The target was a bacterial G domain-containing protein. Its binding site lay mainly on helices, where small and hydrophobic residues were bordered by polar and charged ones. All structures and binding effects described here were predicted by computation rather than measured in the laboratory.

Target sequence: MNKTIIGLKGTANVGKSMTLSRLGRQLRNAGGVTQDDIDRNEYWAVFDYQGIKVGIQTYGDHVNDVSAGIAGFLDRQCEIIVTASKTTGDTVDHLNQVAQTNEYRMIWARPYEVRDNSIPLETIKDYGASHLLLMINDIISGTL

Starting 63-residue minibinder: MMSESTKKAAAIMKEVIRKAGEEAKKTGSTEDLKRMAKIVREQPNMSQFLKDILKAIEEKINQ

Target residues are labelled as such throughout; all others belong to the binder. At the start, helix 1 laid S5 against target N102, I12 against target Q97, V98 and T101, and M13 and V16 against target S67. Helix 2 met target Y59, N64, D65 and A68 through R35, M36 and I39. The following loop and helix 3 covered target W44, A71, G72 and D75. Each variant was made from the current lead, initially this starting design.

As long as D32S+M36Q was included, the binder was predicted to fall far behind the current lead. M36 had rested against target N64, which D32 only grazed. With a charge removed and a hydrophobic side chain made polar, no reliable pose emerged, and neither change could be blamed alone.

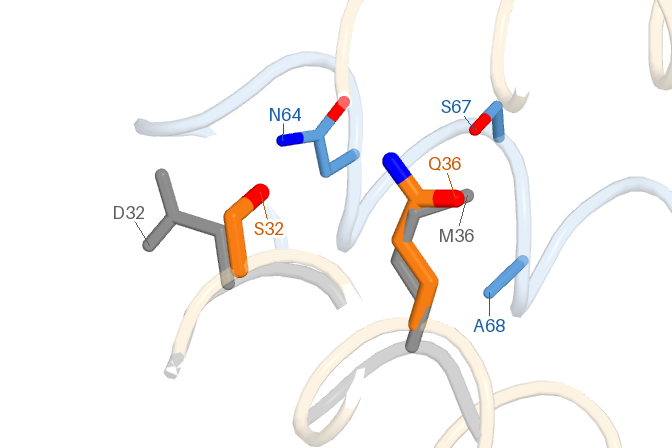
D32S+M36Q laid onto the earlier pose near target N64, S67 and A68, with old side chains gray, new ones orange and target residues blue. These views use one predicted model apiece and draw its polar contacts as dashes; a bond that most other predictions lack is treated as absent in the text.

Against the target, the A20I+M36N variant performed far worse in the predictions than the current lead. It enlarged A20, on the fringe of target N64, and again put an amide at position 36. The binder could not be placed with confidence, perhaps through crowding or lost hydrophobic packing.

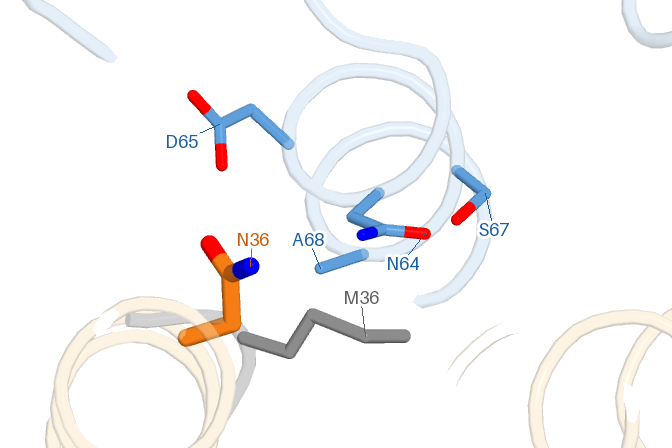
M36N laid onto the earlier pose near target N64, D65, S67 and A68.

Next, I12F+D32H was examined, and predicted binding was greatly diminished. F12 kept the same partners, target Q97, V98 and T101, while H32 brushed target H62 and N64. New contacts appeared elsewhere, including a salt bridge from E42 to target R40, so the contacts did not explain the decline.

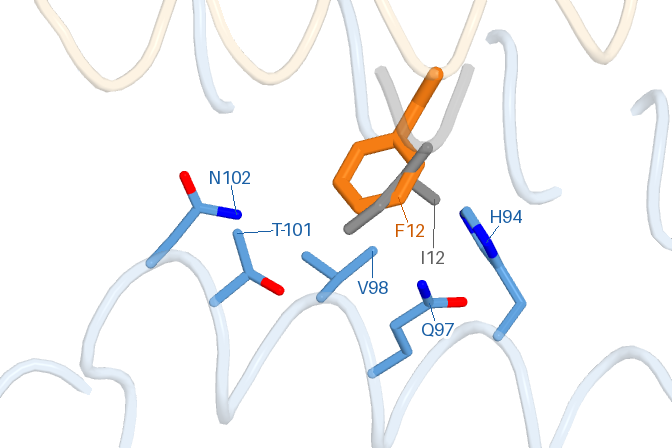
I12F among target H94, Q97, V98, T101 and N102.

With R35P+L50P included, the binder was expected to underperform the current lead severely. R35 had formed a salt bridge with target D65, and L50 had lain against target A71, G72 and D75. No dependable pose remained. Proline lacks a backbone amide hydrogen and probably disturbed helices 2 and 3.

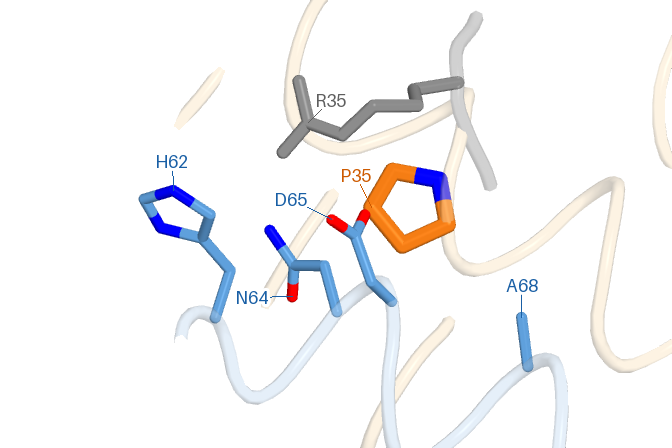
R35P laid onto the earlier pose near target H62, N64, D65 and A68.

The D32I variant performed far worse than the current lead in computed binding. Although D32 had only skimmed target N64, this single change left the pose uncertain. A hydrophobic, β-branched residue may have suited neither that polar neighbour nor helix 2 itself.

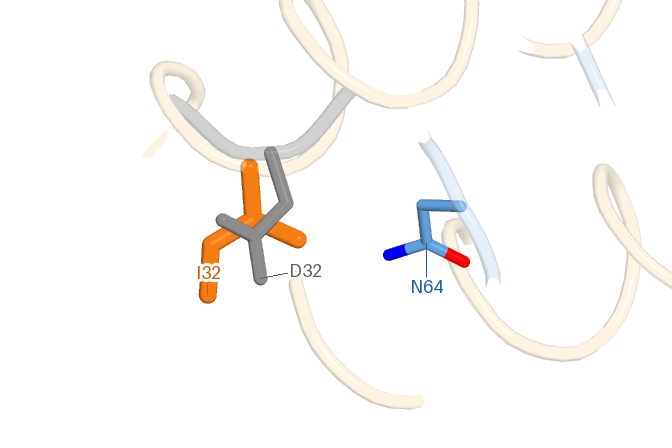
D32I laid onto the earlier pose beside target N64.

When V16F was examined, modelled binding fell sharply. Valine had fitted against target S67, whereas the phenylalanine variant found no convincing placement. This part of helix 1 probably lay too close to the target to admit an aromatic ring.

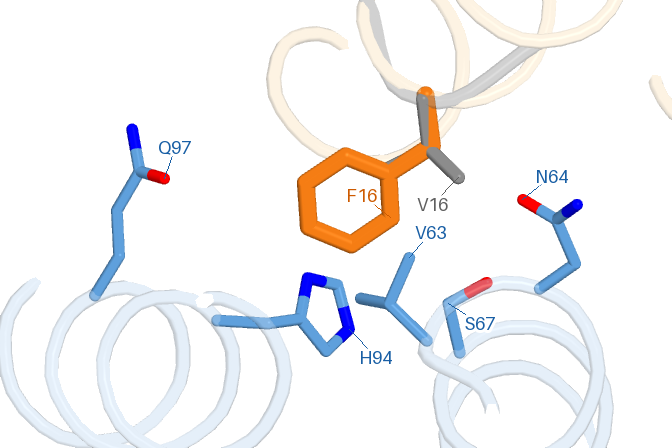
V16F laid onto the earlier pose near target N64, S67, H94 and Q97.

As long as it carried P44Y+S47Y, the binder was predicted to trail the current lead by a wide margin. P44 had just reached target R76, and S47 had hydrogen-bonded to target D75 through both backbone and side chain. Two bulky rings plausibly disrupted this loop arrangement, and no trustworthy pose was obtained.

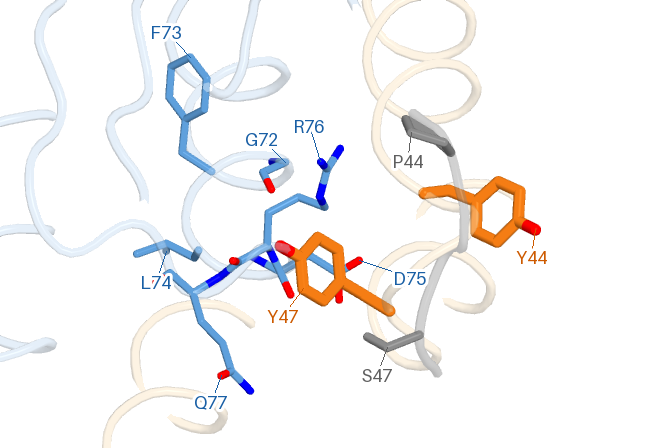
P44Y+S47Y laid onto the earlier pose near target G72, D75 and R76.

Against the target, the M36T+P44D variant was computed to perform worse than the current lead. The shorter T36 made only glancing contact with target N64, D65 and A68, and D44 brought a negative charge near target D36. I39 also lost target A68. Looser packing and repulsion may have outweighed the contacts gained by M13, V16 and E42.

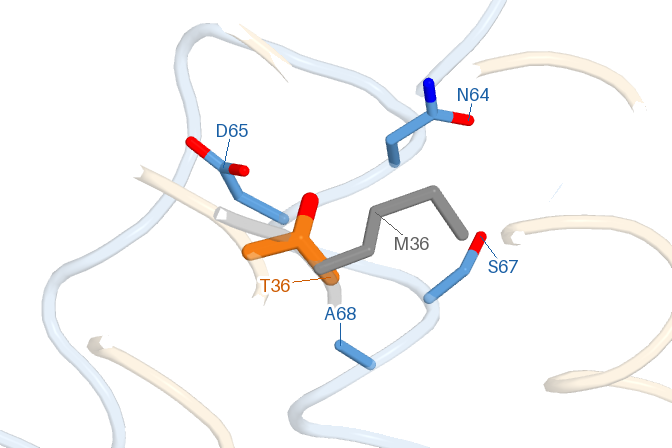
M36T near target N64, D65, S67 and A68.

The pair S5L+L50I was then examined, and it greatly weakened predicted binding. L5 still met target N102, but I50 retained only target D75, losing target A71 and G72, and the binder shifted. Leucine's shape may have fitted those small residues better, although that change was not tested alone.

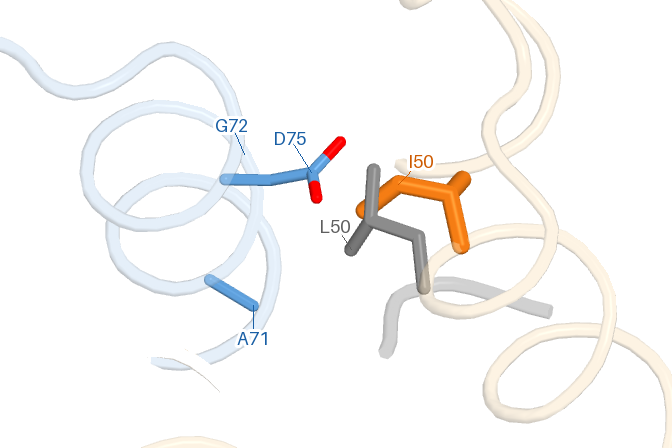
L50I near target A71, G72 and D75.

With T6N+A20R present, the binder was expected to do far worse than the current lead. T6 and A20 had made marginal contact with target N102 and N64, respectively, and the variant had no well-defined pose. Position 20 may have lacked room for arginine, as for isoleucine, but each was accompanied by a second change.

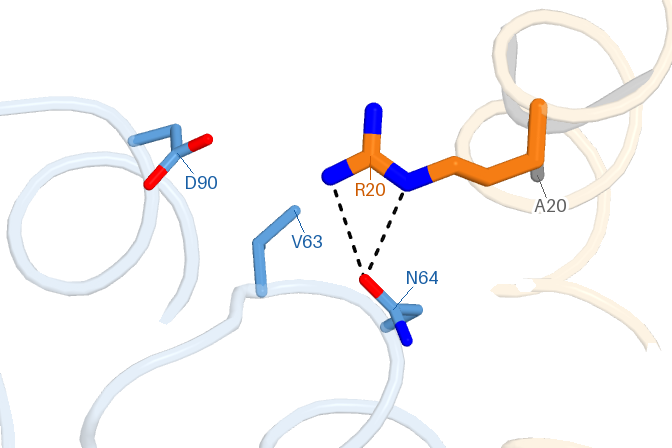
A20R near target V63, N64 and D90.

Against the target, the S5E+K7Q variant performed better in the predictions and became the current lead. Where serine had simply leaned on target N102, E5 made a backbone hydrogen bond to it and a salt bridge with target K3. Q43 also gained a hydrogen bond to the backbone of target A68. Position 7 had no lasting target contact before or after, making the new charge pair the likelier, though unproven, cause.

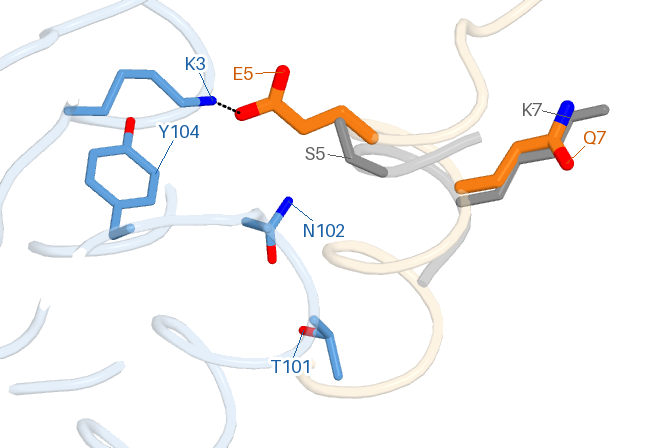
S5E+K7Q with target K3, T101, N102 and Y104.

When P44H+S47Y was examined, computed binding was greatly diminished. Y47 lost both hydrogen bonds to target D75, and H44 kept only a faint contact with target D36. Despite gains elsewhere, helix 1 also lost contacts with target Q97, T101 and N102. Both variants containing S47Y had fared poorly, implicating the serine, though both had also replaced P44.

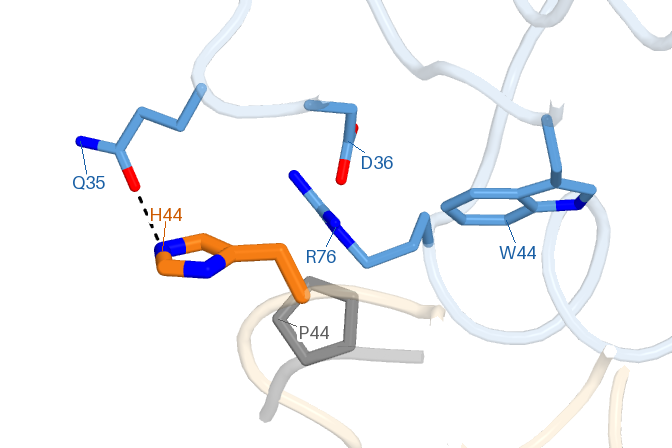
P44H near target Q35, D36, W44 and R76.

As long as D32E+Q43M was included, the binder was predicted to outbind the current lead, and both changes were kept. E32, one methylene longer and still acidic, reached target N64 with a hydrogen bond. M43 gave up the hydrogen bond to target A68 but lay across target G69 and G72 as well as target W44. Glycines leave a shallow surface that a flexible hydrophobic chain can cover. Either change could have offset the packing lost by V40 and L50.

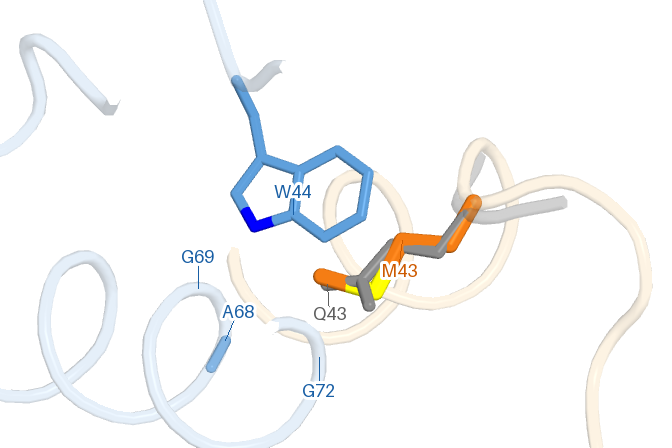
Q43M with target W44, A68, G69 and G72.

The M46K variant performed better than the current lead in modelled binding and replaced it. Methionine had made no persistent target contact, whereas lysine lightly approached target D75, suggesting a favourable charge attraction. The loop may also have settled better, since S47 recovered its backbone hydrogen bond to target D75, and V40 and L50 regained target A68 and G72, respectively.

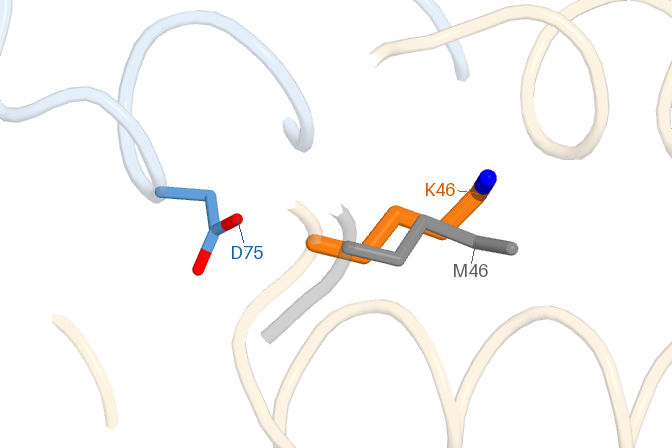
M46K beside target D75.

Next, M2S+T6K was examined; it enhanced predicted binding and was carried forward. Neither position engaged the target consistently, before or after. E42 lost a salt bridge with target R40 and F49 lost contact with target A71, so the interface offered no explanation for the gain.

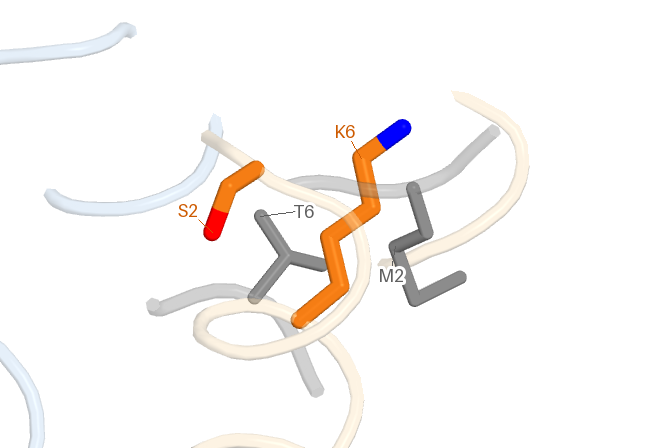
M2S+T6K, with the old binder laid onto the new pose and no target residue close enough to draw.

With A9G+I12L included, the binder was expected to underperform the current lead. L12 preserved the contacts with target Q97, V98 and T101, but G9 lost alanine's light touch on target L74 and N102, and M13 lost target A71. Glycine may have loosened helix 1, although an effect of leucine could not be excluded.

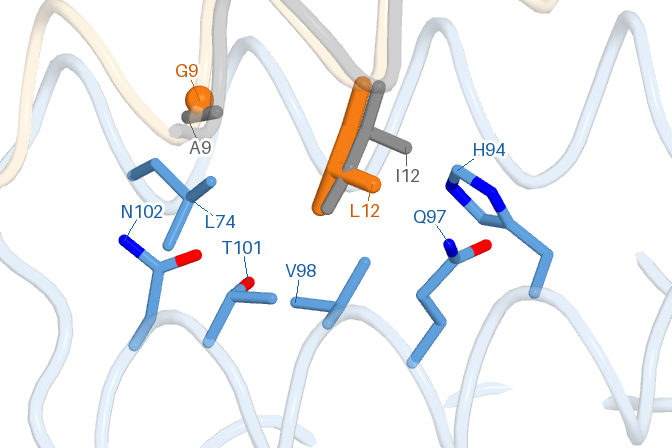
A9G+I12L near target L74, Q97, V98, T101 and N102.

Against the target, the R35Y variant was predicted to perform on par with the current lead, and it was not adopted. Tyrosine gave up the salt bridge with target D65 but stayed against that residue and added target Y59, while E42 paired with target R40. These gains apparently balanced the loss.

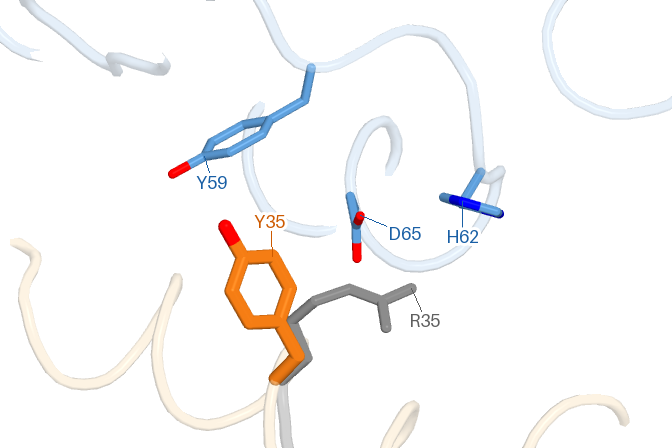
R35Y near target Y59, H62 and D65.

The best design overall carried M2S+S5E+T6K+K7Q+D32E+Q43M+M46K. It was predicted to bind far better than the starting design, with a confidently modelled interface.

Final sequence: MSSEEKQKAAAIMKEVIRKAGEEAKKTGSTEELKRMAKIVREMPNKSQFLKDILKAIEEKINQ

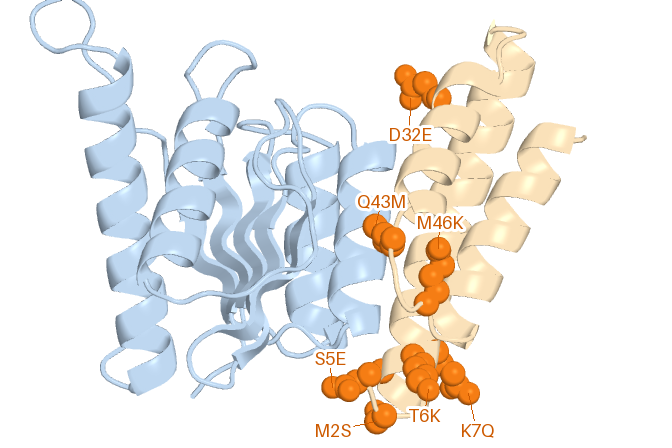
The whole final complex, with the target pale blue, the binder pale orange and side chains that differ from the start as orange spheres.

Taken together, the predictions favoured a hydrophobic centre with well-matched polar residues around it. I12, M13, V16, M36, I39 and L50 carried the packing against the target helices, joined by a flexible M43 over target W44, G69 and G72. The favoured polar residues were a glutamate at position 5 for target K3, an acidic residue at 32 for target N64, and a small hydrogen-bonding serine at 47, with a lysine at 46, for target D75. Position 35 accepted either arginine or tyrosine beside target D65.

Single changes argued against an aromatic ring at position 16 and isoleucine at 32. With less certainty, because the changes came in pairs, the predictions also disfavoured shorter polar residues at 36, larger residues at 20, tyrosine at 47, replacement of I12, P44 or L50, and proline or glycine introduced into the helices.